The binder covers one face of a DUF3060 domain-containing protein from Frigoribacterium. This surface combines an extended loop, rich in valine, threonine and glutamate, with a group of short strands and their adjoining loops, where small hydrophobic side chains lie among polar and charged ones.

Target sequence: MTRRLSRTLGTLAVLAAALTTTGCTPGDDDATSAPTAPPETVEVTETVYGECVDGVATIVADDLDGPFDLGDCASVSIVGVDGSITLGEVEQLVLEGDRNTVVVADVGRVAFGGNGNTVEHGGDEPEVVDEGDDNTVTPTG

Starting minibinder, 63 residues: KIILEKGFKVAARVRIDGKIRLYIAYLDDNDIIWFISIARPEKVFKKSFSEVKKDPNYSFELI

Co-folded model of the target and the binder:
């Protein structure tokens, strides 16, 4: 009797068993209930209008009680209407409002988004981008 | 620290081609920030929040 059959087979390959489940069957969606704020945010700065802070100023012409002198500031934006503003040394000046009159000792660039604004400048002629109407840039006399 | 929240209007300084312009901006419910030209309010452009938060050409200030 005997016999020999064990030859049968070798073992085989039970290994395969495995990996099929690496799949992650649990497909859980834990992201579902995380209503928290986004992990990244965009900061909003408090601004003091009419002051140059870290080289940036915003002047609201409507808030002025007559001629206003800011002095030097690298980046100045003017909004509102009918302002009379005097500036010193400026790199970029942007007039988003209307009918403002600006006298600036020296300015590198002037941009107009609004209408009817006048800029008188000292120093060299600035670069000008004019997207509005009836704006003027003239050298001080 | 103040952060940009949905539905709140703020001022935005945007540098495009070396030129800085001022806009009114707000973040809508779809995470899109609208930029409304102060001088010409009919001129509006939009950027995704994810695009803006990585871009130093955008800064925001309280109105």
């Amino acid at each position: 009797m005997t016999r020999r059959l064990s030859r049968t087979l070798g073992t085989l390959a039970v290994l395969a068993a495995a990996l099929t489940t690496t799949g992650c069957t649990p497909g859980d969606d834990d992201a579902t209930s995380a209503p928290t704020a986004p992990p990244e945010t965009v900061e909003v700065t408090e601004t003091v209008y009419g002051e140059c802070v870290d080289g940036v100023a915003t002047i609201v012409a409507d808030d002025l009680d007559g001629p206003f002198d800011l002095g030097d500031c690298a980046s100045v934006s003017i909004v509102g209407v009918d302002g009379s503003i005097t500036l010193g040394e400026v790199e970029q000046l942007v007039l988003e409002g209307d009918r403002n009159t600006v006298v600036v000792a020296d300015v590198g660039r002037v941009a107009f988004g609004g209408n009817g604004n006048t800029v008188e400048h000292g120093g060299d002629e600035p670069e000008v981008v004019d997207e509005g109407d009836d704006n003027t840039v003239t050298p001080t006399g | 620290k103040i952060i940009l929240e949905k539905g709140f209007k703020v001022a935005a300084r945007v540098r495009i081609d070396g030129k800085i312009r001022l806009y009114i901006a707000y973040l809508d419910d779809n995470d899109i920030i609208w930029f409304i030209s102060i001088a010409r309010p009919e001129k509006v452009f939009k950027k995704s929040f994810s695009e803006v938060k990585k871009d130093p050409n955008y800064s925001f200030e309280l109105i």

None of these binders has been made or assayed; all structures and binding effects are computed. Each design carries substitutions in the binder and is compared with its parent, the best design up to that point.

## Design 1: R13Q and L22Q

Given R13Q and L22Q, predicted binding drops sharply. In the parent, R13 on strand 1 rests against target V56 and hydrogen-bonds to T58 and S77, while the backbone of L22 on strand 2 bonds to target E96. The variant cannot be placed reliably on the target, and the loss cannot be assigned to either substitution alone.

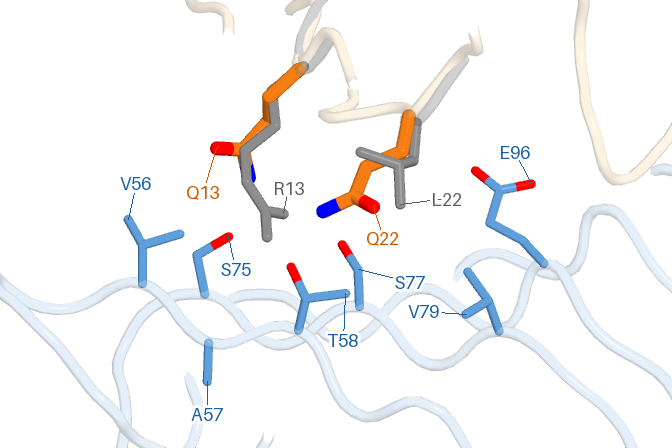
R13Q and L22Q overlaid on the parent's pose near target V56, T58, S77 and E96, with old side chains gray, new ones orange and target residues blue. In every panel, a dashed line is a polar contact in that particular model; the description keeps to bonds found in a majority of the models.

## Design 2: I3N and R21S

Relative to the parent, I3N with R21S greatly weakens the modelled association. Binder I3, in the N-terminal loop, originally touches target T41, and R21 on strand 2 forms salt bridges with target E96 and E131. The variant has no dependable pose. Removing a positive charge from this acidic patch is a plausible cause, although I3N may contribute.

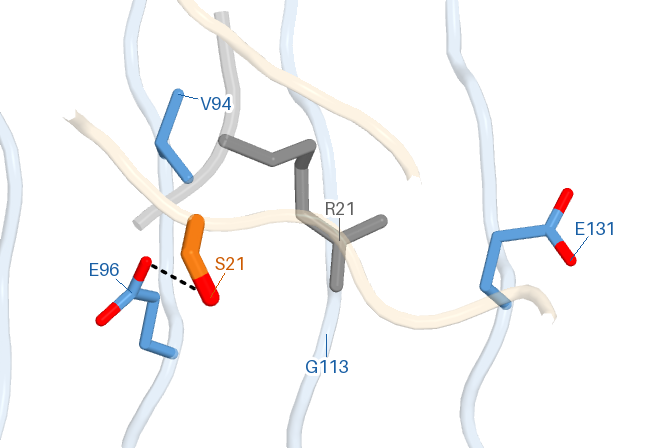
R21S beside target V94, E96, G113 and E131.

## Design 3: F49I

F49I is predicted to help binding and is carried forward. On the binder's helix, phenylalanine lies against target T41 and V42; isoleucine keeps both contacts and adds E40. The smaller, branched side chain may fit this loop better. The gain comes even though binder K53 loses its salt bridge to target E40, and binder E61 its hydrogen bond to target T47.

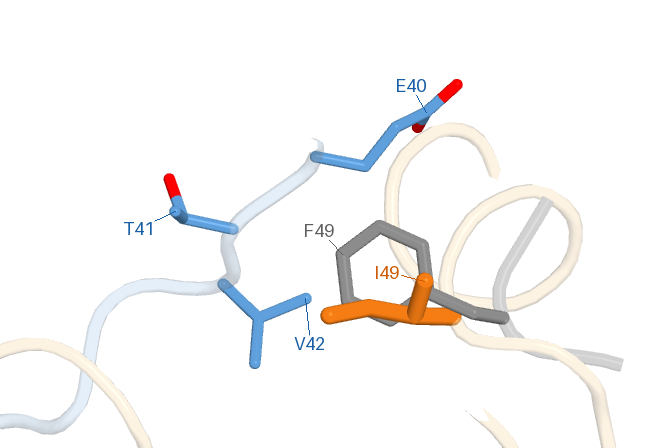
F49I beside target E40, T41 and V42.

## Design 4: F60L

With F60L, computed binding falls steeply. On strand 5, both residues contact target V42 and V44 and pair with the backbone of target T45, although leucine lacks a second hydrogen bond to T45. So small a change in contacts hardly explains the loss, but the aromatic ring may cover the two valines more fully.

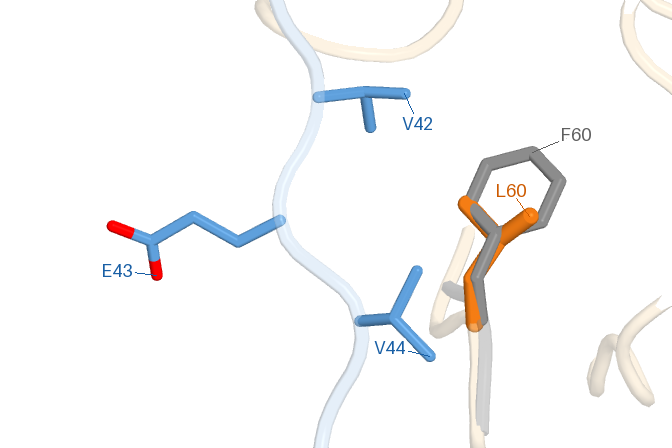
F60L beside target V42, E43 and V44.

## Design 5: L62K

L62K weakens the predicted association. Near the binder's C terminus, leucine lies against target V44 and E46. Lysine keeps the backbone hydrogen bonds and gains a salt bridge to E46, but gives up V44, and binder L22 stops packing against target E96. Hydrophobic cover of V44 appears to be worth more than the new charge pair.

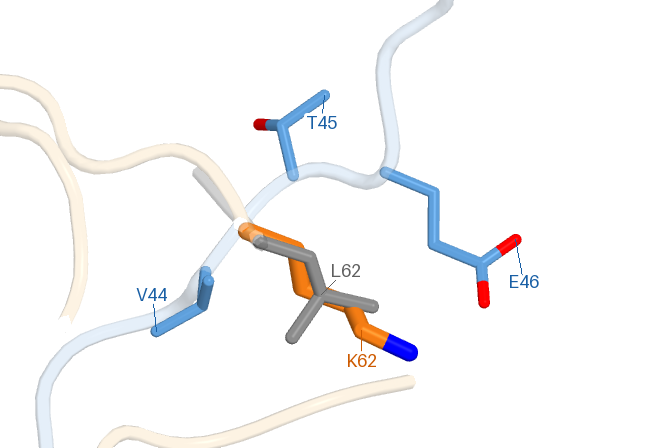
L62K beside target V44, T45 and E46.

## Design 6: K19F

K19F greatly helps modelled binding and joins F49I in the parent. Lysine on strand 2 contacts only target A111, whereas phenylalanine spreads across Q92, V94, R109, V110 and A111. The ring probably suits a surface formed by small hydrophobic residues and the carbon stems of longer polar ones. Elsewhere, the backbones of binder D17 and I20 gain hydrogen bonds to target R109 and S77, respectively, and binder R21 reaches target V94.

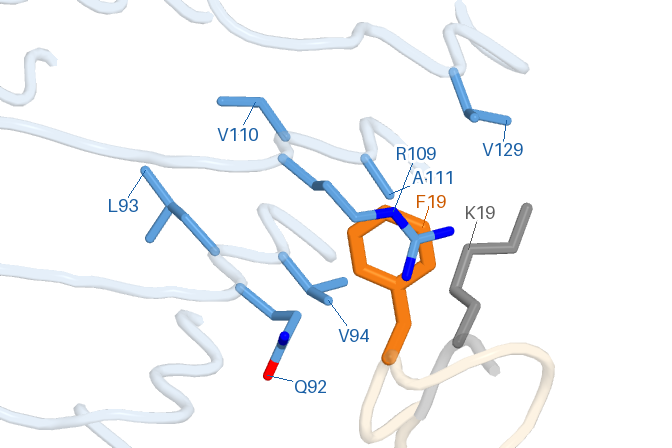
K19F beside target Q92, V94, R109, V110 and A111.

## Design 7: D17A and F19Y

Given D17A and F19Y, predicted binding stays about level, and the parent is retained. Tyrosine keeps target Q92, R109 and A111 but trades V94 and V110 for V129. In the preceding binder loop, A17 makes no steady contact, and G18 takes over the backbone bond to target R109. Binder I20, R21 and L22 each lose a contact, yet either aromatic ring seems acceptable at position 19.

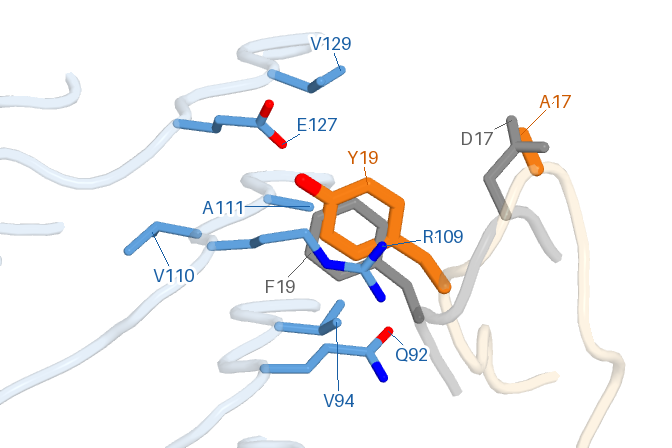
D17A and F19Y near target Q92, V94, R109, A111 and V129.

## Design 8: I2M and E61H

Together, I2M and E61H strengthen the computed association, and both are carried forward. In the N-terminal loop, methionine preserves isoleucine's backbone pairing and packing with target V44 and extends to T45. On strand 5, histidine keeps glutamate's contact with target T47 and adds a hydrogen bond to T45. Binder R13 also gains a bond to target T47. Removing a negative charge near the acidic loop may help, but the two effects are not separated.

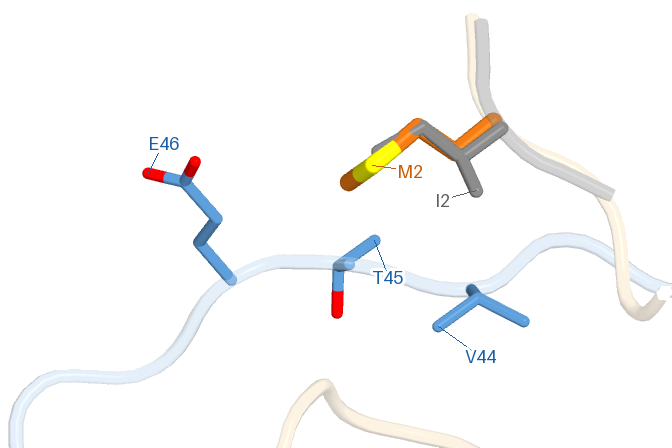
I2M beside target V44, T45 and E46.

## Design 9: G18E

G18E is predicted to be roughly binding-neutral and is not kept. The loop glycine only grazes target S75, Q92 and R109, while glutamate settles against Q92. This added contact seems too peripheral to matter.

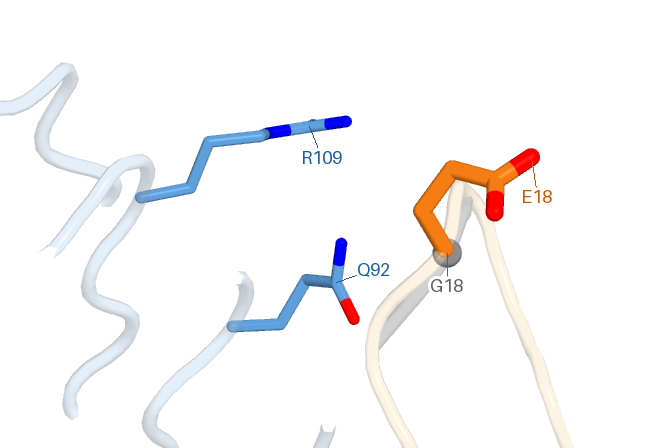
G18E beside target Q92 and R109.

## Design 10: K1N and K53A

With K1N and K53A, modelled binding holds about steady, and the parent stands. At the N terminus, asparagine loses most of lysine's contact with target E43. Helix position 53 only brushes target E40, T41 and V42 with either side chain. Both lysines appear dispensable, as do two other lost contacts, binder M2 with target T45 and the hydrogen bond from binder S50 to target E40.

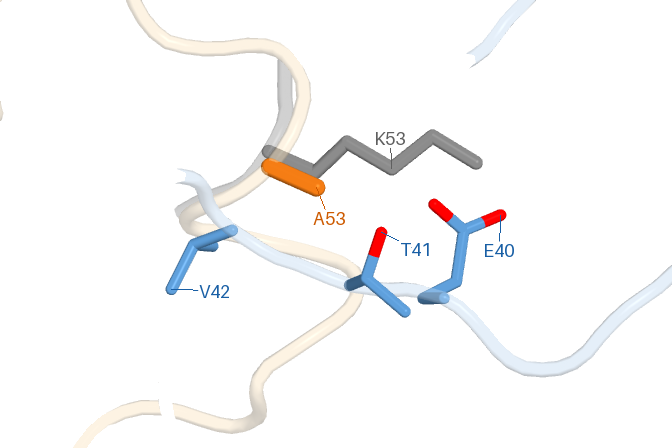
K53A near target E40, T41 and V42.

## Design 11: I20V

I20V leaves the predicted association essentially unaltered and is not adopted. This strand 2 residue shifts its packing from target S75 to V56, and binder R15 gains a hydrogen bond to target S75. The backbone bond to target S77 persists, which may explain why either branched side chain serves.

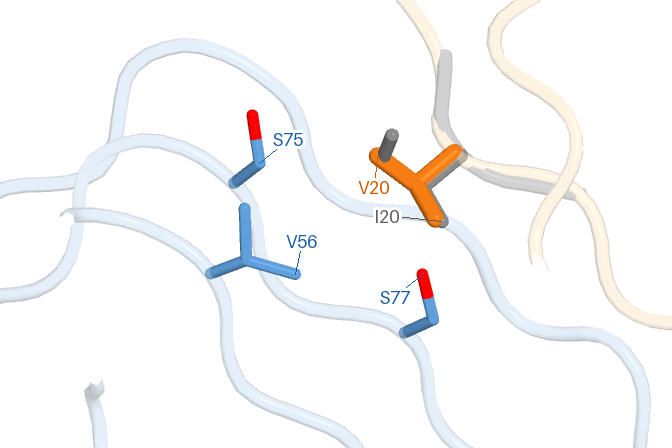
I20V beside target V56, S75 and S77.

## Design 12: L4W and R40S

L4W with R40S hinders computed binding. In the N-terminal loop, tryptophan retains leucine's contacts with target V42 and V44. In the loop before the helix, R40 hydrogen-bonds to target N115 and the backbones of G113 and E131, whereas serine scarcely reaches G113. Binder M2, I49 and S50 also each lose a contact with the target's extended loop. Either the missing arginine bonds or the bulk of tryptophan could be responsible.

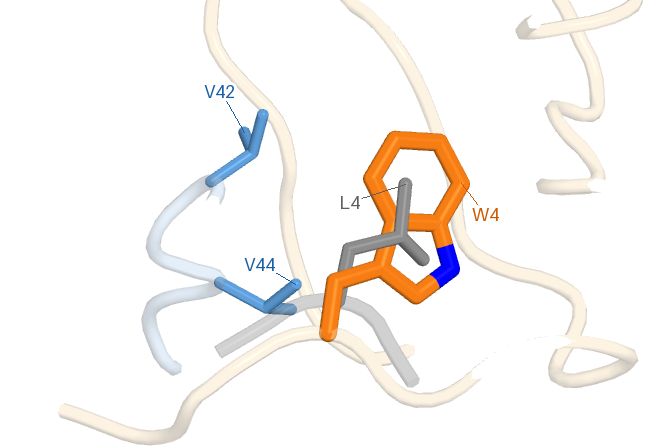
L4W beside target V42 and V44, with the parent overlaid on the new pose.

## Design 13: S50Y

Given S50Y, predicted binding remains about level, so serine stays. On the helix, tyrosine replaces the hydrogen bond to target E40 with packing against the same residue, and binder K53 gains contacts with target T41 and V42. The exchange seems to offer no net advantage.

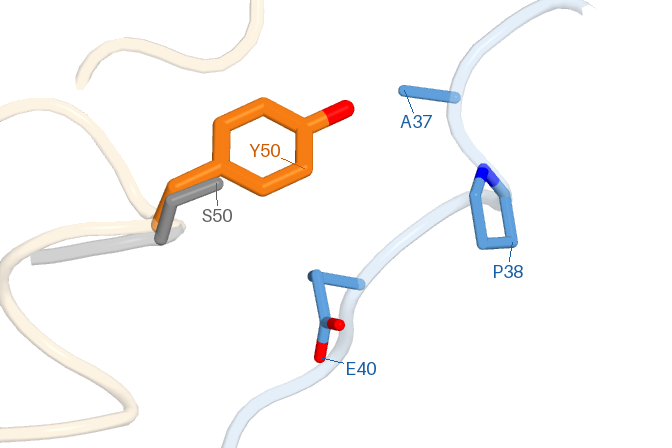
S50Y near target A37, P38 and E40.

## Design 14: H61Y

Relative to the parent, H61Y makes little difference to the modelled association and is not kept. Histidine on strand 5 hydrogen-bonds to target T45 and touches T47, while tyrosine lies against both threonines. That hydrogen bond therefore looks replaceable by ring packing.

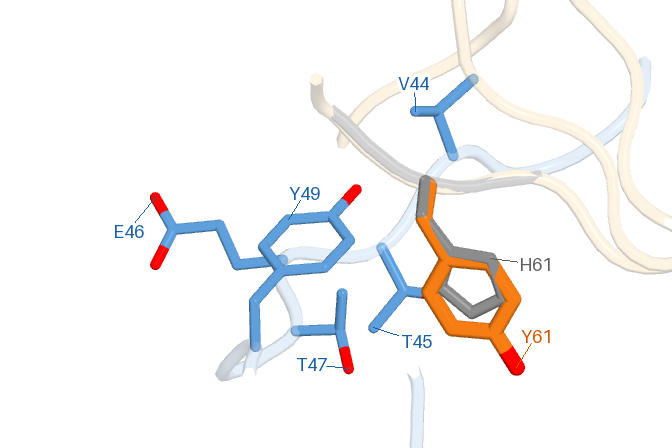
H61Y beside target T45, E46 and T47.

## Design 15: R40P and I63R

R40P with I63R is predicted to hinder binding. Proline bonds to target N115 through its backbone but lacks arginine's bonds to G113 and E131. At the C terminus, R63 turns a marginal contact with target Y49 into a backbone hydrogen bond. Binder I38 and K43 gain contacts, while M2, R13 and A39 each lose one. Together with design 12, this suggests that R40 matters, although it is never replaced alone.

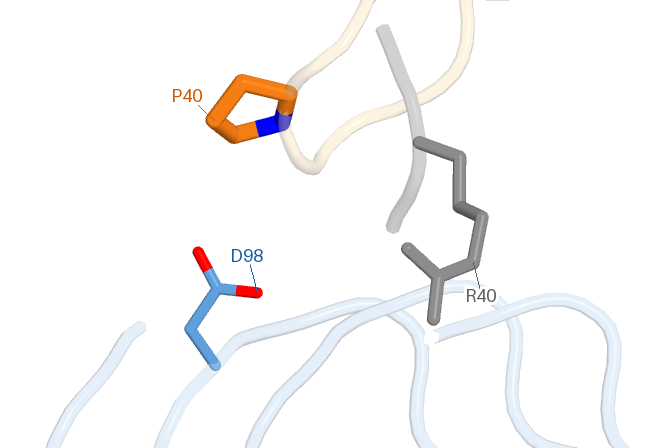
R40P near target D98, with the parent overlaid on the new pose.

## Design 16: I49F

With I49F, computed binding drops. The restored helix phenylalanine keeps isoleucine's contacts with target E40 and T41 and adds V42, while binder S50 loses its bond to target E40. That bond is lost without penalty in designs 10 and 13, so the contacts leave the result unexplained. The preference for isoleucine nevertheless agrees with design 3.

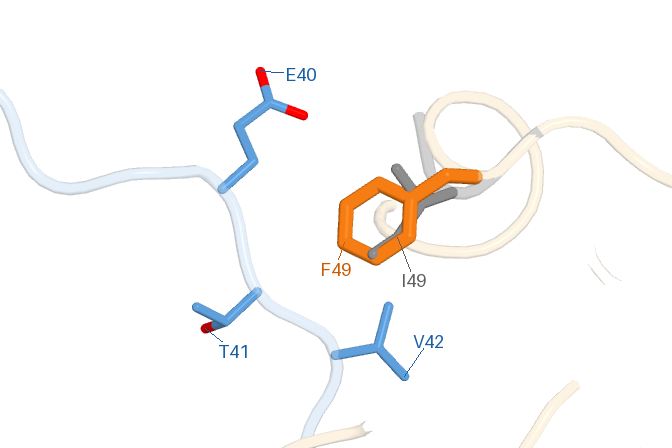
I49F beside target E40, T41 and V42.

## Final design and target preferences

Design 8 is the best overall. It carries I2M, K19F, F49I and E61H, has a confidently modelled interface, and is predicted to bind far better than the starting binder.

Final sequence: KMILEKGFKVAARVRIDGFIRLYIAYLDDNDIIWFISIARPEKVFKKSISEVKKDPNYSFHLI

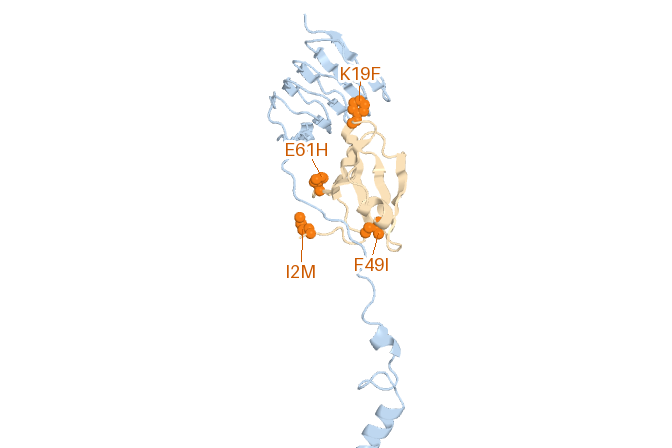
The final complex, with the target pale blue, the binder pale orange and the side chains that differ from the start as orange spheres.

Along the target's extended loop, the predictions favor backbone pairing from binder positions 2, 4, 60 and 62, together with hydrophobic cover of target V42 and V44. Single substitutions support phenylalanine over leucine at binder position 60, leucine over lysine at 62, and isoleucine over phenylalanine at 49. On the target's strands, the largest predicted gain comes from an aromatic ring at binder position 19, lying across target Q92, R109 and A111.

Paired substitutions give less direct support for keeping binder R21 against target E96 and E131, binder R40 against target G113, N115 and E131, and binder I3, R13 and L22. Binder positions 1, 17, 18, 20, 50 and 53 tolerate the replacements examined, and 61 accepts histidine or tyrosine. The predictions argue against shortening the interface arginines, giving up the ring at position 60, or trading hydrophobic cover of target V44 for a salt bridge.